# Designing a nanobody against a cyanobacterial oxidase-like protein

The target is a protein from Cyanophyceae containing a pyridoxamine 5'-phosphate oxidase N-terminal domain.

Target sequence: MPKLSSEKLHQLYHDFTKQFKSVVLATTSEIGEPQASYAPCVMDKARNIYVFVSGLSAHTQNLTTTGKVSALFVQDESQTTQMFARQRLSYSCTASLLERDSELWQAIAQQFEARFGSIVELMIGLPDFRIFQLRPHSGRFVLGFGAAYDIDPNDLSQLIDRKEDNDQTEGG

Starting nanobody (VHH): DVQLQESGGGLVQAGGSLRLSCAASGSISSLNSMGWWRQAPGKEREFVARITSSGRIYLADSVKGRFTISIDSAENTLALQMNRLKPEDTAVYYCFATRNEIYWGQGTQVTVSS

In silico complex, binder last:
């Protein structure tokens, strides 16, 4: 297959998350029990992810107690030609609860309302619903065979070729 | 798409009042929410007020008790009644509306003199 230019690759990366209204979450309990789940989401321009979750669910408890989550966007199977090379983007994130009625909470509530409609207003008024901010610090974008890229931890808008990873570790 | 036009800004003495209006293209009943953000020179935009389709009202702490947000169904407009204005309320006030995205007006200047 012809290789993508860096310009086209970065355009595909920037556009990839626009097709998703929800994100798959990998969380752990305080004792290390893993859990897979998902949540409706929005993103800001800094690529923070915001999830709208019930306070009664296990992933909400895990986000609260550990502050850690892996967020996964994965292309639908019906749109995947080669399942061994399914397109996906994962971020390792720290998580924190948005303070209800803060300016950030109001801005994000507006985005959820725009994306999901007036049902958001009904649900957000219930005391058990919460918004968490997931702040990426690393990630990986897979576009296909031979096309796996690490996210630049210093600039989340940029990709690093996985084979171009420096053998120098973060021990610095 | 939703087009928004603000009006009612101006110069007012501290302690005075102003009423801002925001006219929307199409029926306000089709919107999920409407409201106001403001931006003072050299500062980031600051939330002021929001009213939702169910009538729930959110106000910034700095304006509670002084500002009232409402829908004028007869004029198809959003209103912001601003009472007991302070110099720190000086800003450009931007109307917004949400439906399938967030729409913004061009802003109206409010200046509160001491």
């Amino acid at each position: 297959m012809p290789k993508l230019s860096s310009e086209k690759l970065h355009q595909l990366y920037h556009d990839f998350t626009k097709q998703f209204k929800s994100v798959v979450l990998a969380t752990t309990s305080e004792i290390g029990e893993p859990q897979a789940s998902y949540a409706p989401c929005v993103m800001d321009k800094a690529r923070n992810i915001y999830v709208f979750v019930s306070g009664l669910s296990a992933h909400t408890q895990n986000l609260t107690t550990t502050g850690k989550v892996s967020a996964l966007f994965v292309q639908d199977e019906s749109q995947t030609t080669q399942m061994f090379a399914r397109q996906r983007l994962s971020y390792s994130c720290t998580a924190s609860l948005l303070e209800r009625d803060s300016e950030l909470w109001q801005a994000i509530a507006q985005q959820f309302e725009a994306r999901f409609g007036s049902i958001v207003e009904l649900m957000i008024g219930l005391p058990d619903f919460r918004i968490f901010q997931l702040r990426p610090h690393s990630g990986r974008f897979v576009l296909g065979f031979g096309a796996a890229y690490d996210i630049d931890p210093n600039d989340l808008s940029q990709l690093i070729d996985r084979k171009e990873d420096n053998d120098q570790t973060e021990g610095g | 798409d939703v087009q928004l036009q603000e009006s009612g800004g101006g110069l007012v003495q501290a302690g005075g009042s102003l009423r801002l209006s925001c006219a929307a293209s199409g029926s306000i009943s089709s919107l999920n929410s409407m409201g106001w953000w403001r931006q003072a020179p050299g500062k980031e935009r600051e939330f002021v007020a929001r009213i939702t389709s169910s009538g729930r009202i959110y106000l910034a702490d700095s304006v509670k008790g002084r500002f009232t947000i409402s829908i004028d169904s007869a004029e198809n407009t959003l209103a912001l009644q601003m009472n007991r204005l302070k110099p720190e309320d000086t800003a450009v006030y931007y109307c917004f509306a949400t439906r399938n995205e967030i729409y913004w007006g061009q802003g109206t200047q409010v200046t509160v003199s001491s």

The site is a mostly helical stretch of the target, from D101 to L126. Numbering runs sequentially along each chain, not by an antibody scheme. All structures and binding outcomes here are computed, not measured. Each step mutates the current lead, initially the starting nanobody, and is compared with it.

## Step 1: R56→S and R99→L

Is this variant a weaker or stronger partner for the target?

Prediction: Weaker, it appears.

In CDR2, R56 forms a salt bridge with target E121, while R99 in CDR3 only grazes target E113 and A114. The variant has no reliable placement. Removing positive charge near glutamates may be responsible, but neither mutation is isolated. Both are dropped.

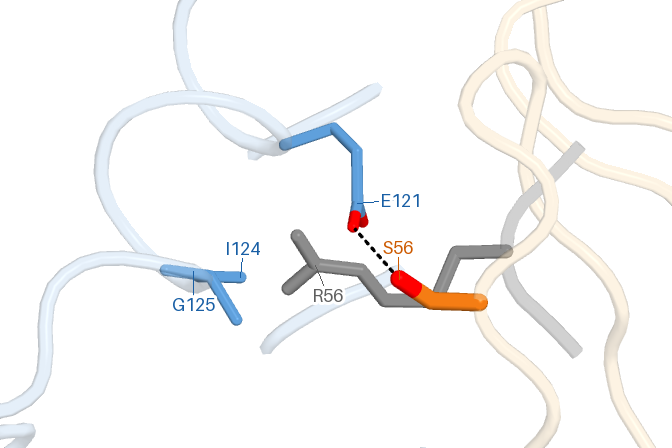
R56→S beside target E121, I124 and G125, with the old side chain gray, the new one orange and target residues blue. In every panel, a dashed line is a polar contact in that particular model; some don't hold up in repeat predictions, and the text doesn't count them.

## Step 2: S29→F and S53→R

What is the expected effect on binding?

Prediction: Binding is enhanced.

Neither serine has a steady target contact, nor does the new F29 in CDR1. R53 in CDR2 lies against target E121 and hydrogen-bonds to it through backbone. This makes arginine the likelier contributor, though the pair is untested separately. Both enter the current lead.

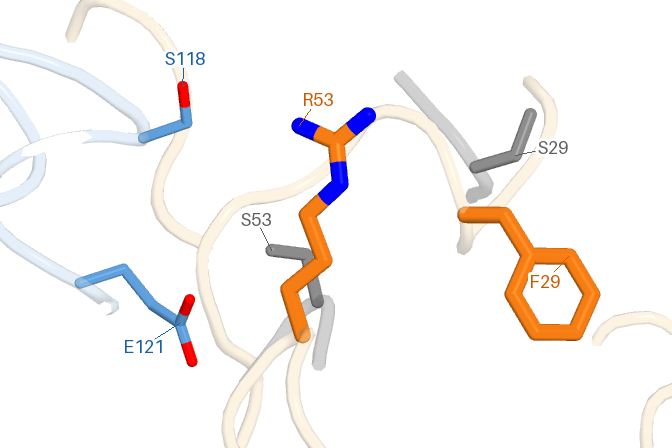
S53→R and S29→F, with target S118 and E121.

## Step 3: F96→I

Does this variant at least match the current lead?

Prediction: No, it falls short.

F96 in CDR3 rests against target Q110, which the smaller isoleucine scarcely reaches. Binder T98 also shifts from Q110 to target E113. Although binder R56 gains a salt bridge and hydrogen bond with target E121, losing the broad aromatic face seems to matter more. F96 stays.

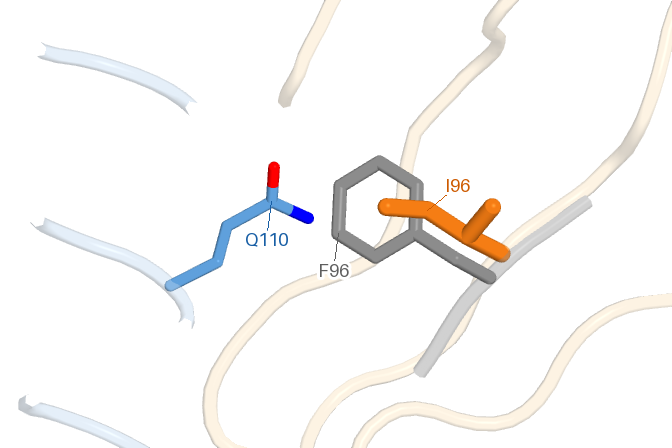
F96→I beside target Q110.

## Step 4: R50→D, R99→P and I102→M

What happens to affinity with these mutations?

Prediction: It falls sharply.

R50 in CDR2 hydrogen-bonds to target Q106, lies along Q110 and forms a salt bridge with E113. In CDR3, R99 is peripheral and I102 touches target Q110 and Q111. No dependable complex emerges. Aspartate could repel E113 and proline could distort CDR3, but the blame cannot be divided. All are discarded.

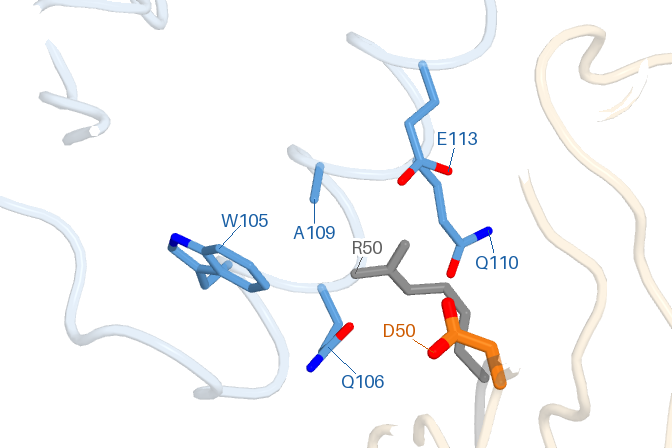
R50→D overlaid on the earlier pose, with target W105, Q106, A109, Q110 and E113.

## Step 5: Y58→I and E101→G

Does this pair raise, lower or preserve binding?

Prediction: It lowers binding greatly.

Y58 in CDR2 sits against target D101, W105 and Q106, whereas binder E101 in CDR3 merely brushes target A114. The variant's placement is uncertain. Losing the ring is a plausible cause, though glycine may also loosen CDR3. Neither is kept.

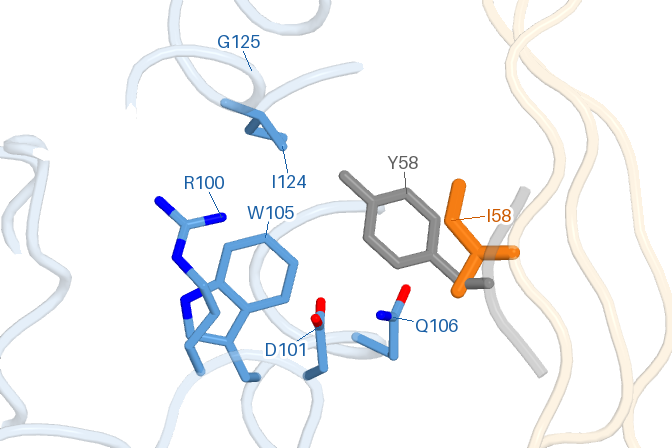
Y58→I with target R100, D101, W105, Q106, I124 and G125.

## Step 6: S33→N, R53→F and R56→S

Do these make a weaker or stronger partner?

Prediction: Much weaker, it appears.

S33 in CDR1 hydrogen-bonds to target E113, R53 engages target E121, and R56 now rests against target G125. The variant finds no convincing pose. Asparagine may fit poorly in serine's space, and two positive charges vanish from beside an acidic surface. The current lead stands.

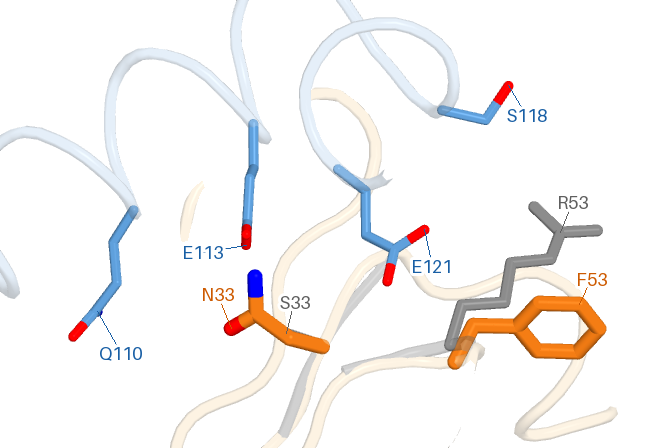
R53→F and S33→N overlaid on the earlier pose, with target Q110, E113, S118 and E121.

## Step 7: Y58→H and R99→K

How is binding expected to respond?

Prediction: It is diminished.

Histidine retains tyrosine's contact with target W105 and Q106, gives up packing against target D101, and hydrogen-bonds to D101 and Q106. K99 remains as marginal as R99. The new bonds may not repay the loss of the larger ring, although lysine could contribute. Both are dropped.

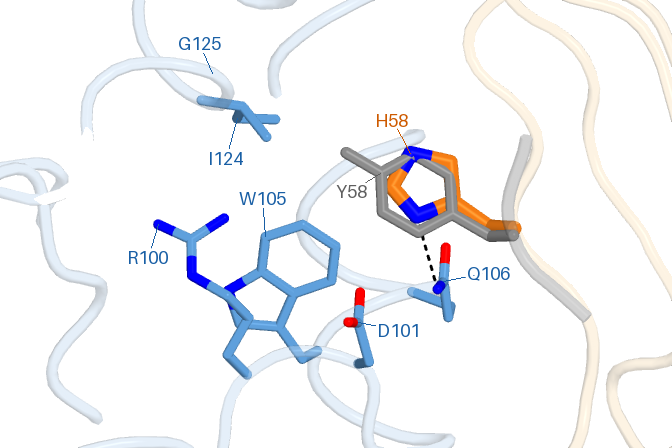
Y58→H with target R100, D101, W105, Q106, I124 and G125.

## Step 8: R50→Y

Is this variant at least as good as the current lead?

Prediction: No, it falls far short.

Without arginine's contacts to target Q106, Q110 and E113, no trustworthy pose remains. This single mutation shows that the model depends on R50. Tyrosine, like the earlier aspartate, cannot supply a long, positively charged side chain, which probably explains the loss. R50 stays.

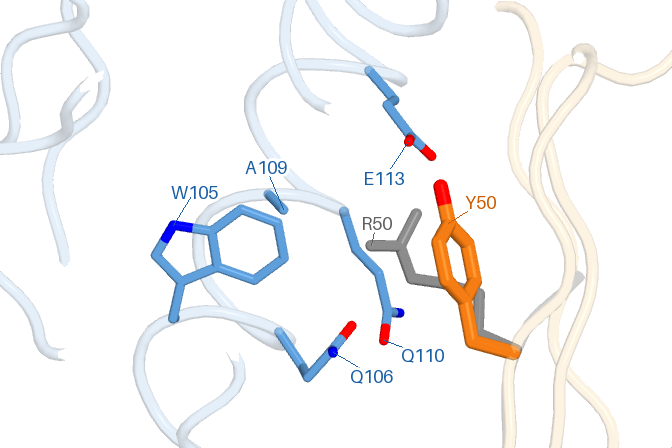
R50→Y overlaid on the earlier pose, with target W105, Q106, A109, Q110 and E113.

## Step 9: E101→D

What happens to affinity with this mutation?

Prediction: It holds about steady.

Either acid at binder position 101 only skims target A114, so shortening it plausibly costs little. Binder R50 loses its packing against target Q110 without evident penalty. The current lead keeps E101.

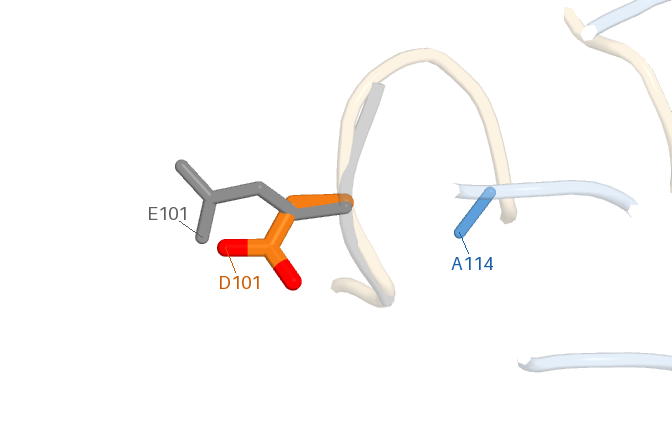
Binder E101→D near target A114.

## Step 10: S54→T

Does this raise, lower or preserve binding?

Prediction: It lowers binding.

S54 in CDR2 hydrogen-bonds to target E121. Threonine presses against E121 and bonds through backbone instead. Its extra methyl group may disturb a geometry that suits the smaller serine. S54 stays.

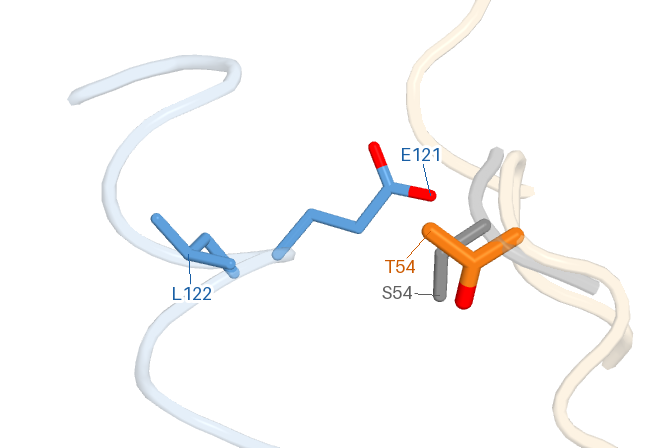
S54→T beside target E121 and L122.

## Step 11: N32→V

Is this variant a weaker or stronger partner?

Prediction: Much stronger, it appears.

N32 in CDR1 hydrogen-bonds to the backbone of target E113 and touches G117. Valine gives up that bond but nestles against E113, G117 and E121. Binder R53 gains a hydrogen bond to target S118, and R56 a salt bridge and hydrogen bond with E121, while T98 leaves target Q110.

A compact nonpolar group probably fits well over the side-chain-free glycine and the glutamates' carbon stems. V32 joins the current lead.

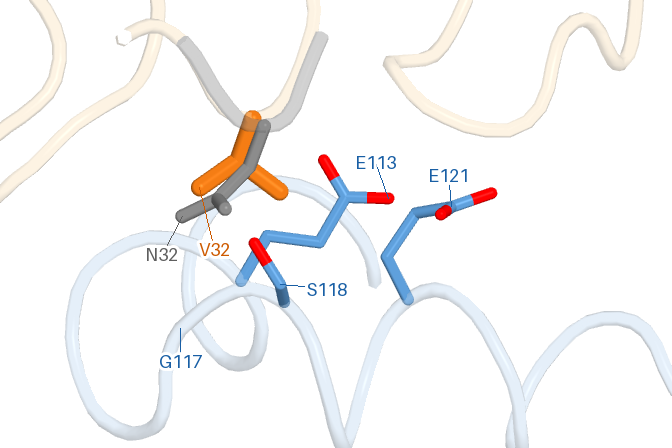
N32→V with target E113, G117, S118 and E121.

## Step 12: R53→K, N100→G and I102→T

What effect are these expected to have on binding?

Prediction: Binding is enhanced.

In CDR3, N100 hardly meets target A114, but G100 forms a backbone-to-backbone hydrogen bond with it. Other contacts thin out: K53 loses arginine's bond to target S118, and T102 only grazes target Q110 and A114, where isoleucine lay against Q110 and Q111. Binder R50, Y58 and T98 also shed some packing.

Glycine's flexibility may let the backbones meet, but no variant isolates it. All three enter the current lead.

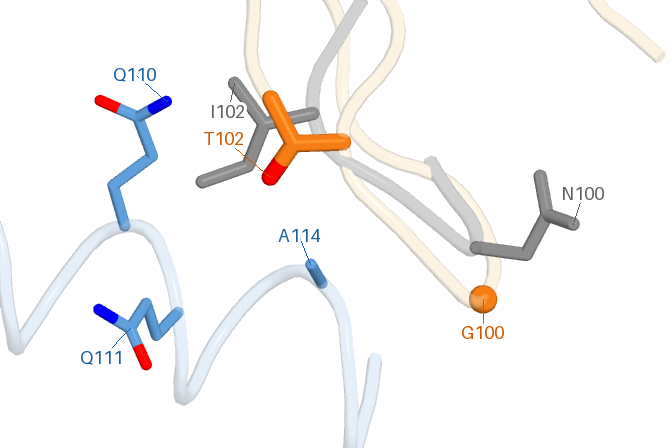
I102→T and N100→G, with target Q110, Q111 and A114.

## Step 13: S54→Y, F96→T and T102→I

Does this variant match or surpass the current lead?

Prediction: No, it falls well short.

Y54 leans on target E121 without serine's hydrogen bond. T96 trades aromatic packing for a hydrogen bond to target Q110, and I102 regains Q110 and Q111. Binder T98 adds contacts, but V32, W37 and R56 lose theirs with target E121, E103 and G125, respectively. Steps 3 and 10 suggest that both F96 and S54 are missed. Nothing is kept.

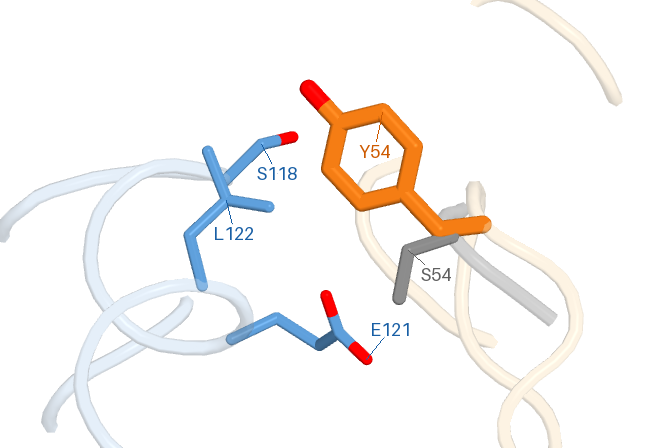
S54→Y with target S118, E121 and L122.

## Step 14: R56→T, F96→S and T102→W

What becomes of affinity here?

Prediction: It drops steeply.

In the current lead, R56 touches target G125, F96 covers target Q110, and T102 is marginal. The variant cannot be placed with confidence. Losing the F96 ring again is suspect, though shortening R56 or adding bulky tryptophan could also hurt. All are discarded.

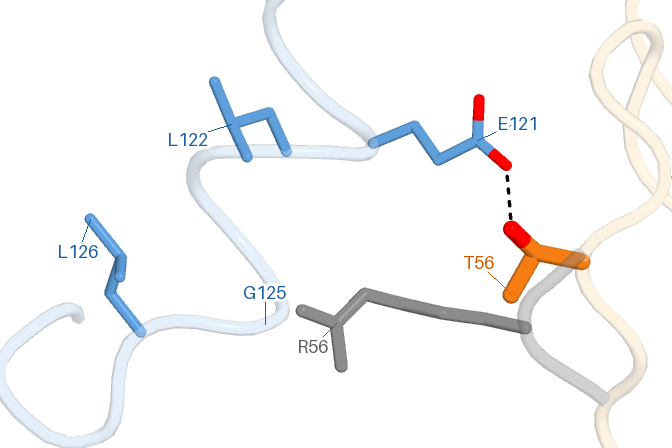
R56→T with target E121, L122, G125 and L126.

## Step 15: V32→K and K53→H

Does this pair raise, lower or preserve binding?

Prediction: It lowers binding greatly.

V32 fits against target E113, G117 and E121, while K53 only brushes target S118 and E121. No reliable pose results. Despite the nearby acids, lysine may be too long and polar for valine's niche, though histidine's share is unknown. Neither is kept.

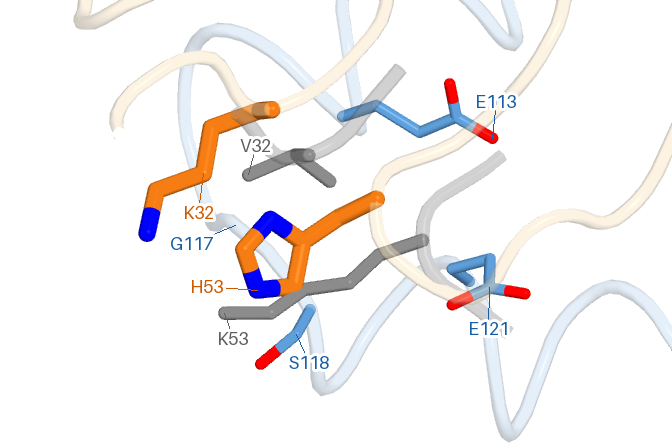
V32→K and K53→H, with target E113, G117, S118 and E121.

## The resulting design

The best design comes from step 12 and carries S29→F, N32→V, S53→K, N100→G and I102→T. It is predicted to bind far better than the start, with a confidently modelled interface.

Final sequence: DVQLQESGGGLVQAGGSLRLSCAASGSIFSLVSMGWWRQAPGKEREFVARITKSGRIYLADSVKGRFTISIDSAENTLALQMNRLKPEDTAVYYCFATRGETYWGQGTQVTVSS

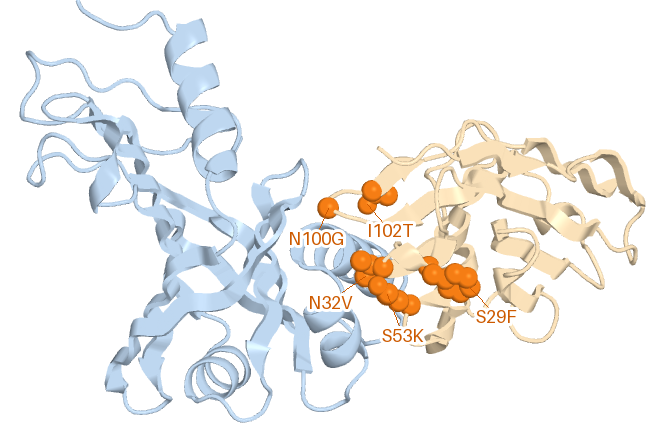
The final complex, with the target pale blue, the binder pale orange and side chains that differ from the start as orange spheres.

## What this target wants from a binder

The predictions favor arginine at binder position 50, linking target Q106 and E113, and a compact nonpolar valine at 32, over G117. They favor aromatic packing from F96 against target Q110 and, less directly shown, from Y58 against W105 and Q106. Small hydroxyl side chains supply hydrogen bonds, S54 and T52 to target E121 and S33 to E113, though only S54 is tested alone.

Glycine at 100 seems to suit a backbone bond with target A114. Framework W37 and F47, never mutated, hold the E103 end of the site. Binder position 101 accepts either acid.

The predictions argue against replacing R50, shrinking the ring at 96 or enlarging S54. Evidence from combined mutations also cautions against lysine at 32 and against losing Y58 or R56. A new hydrogen bond is no assurance of better predicted binding when it costs a close fit.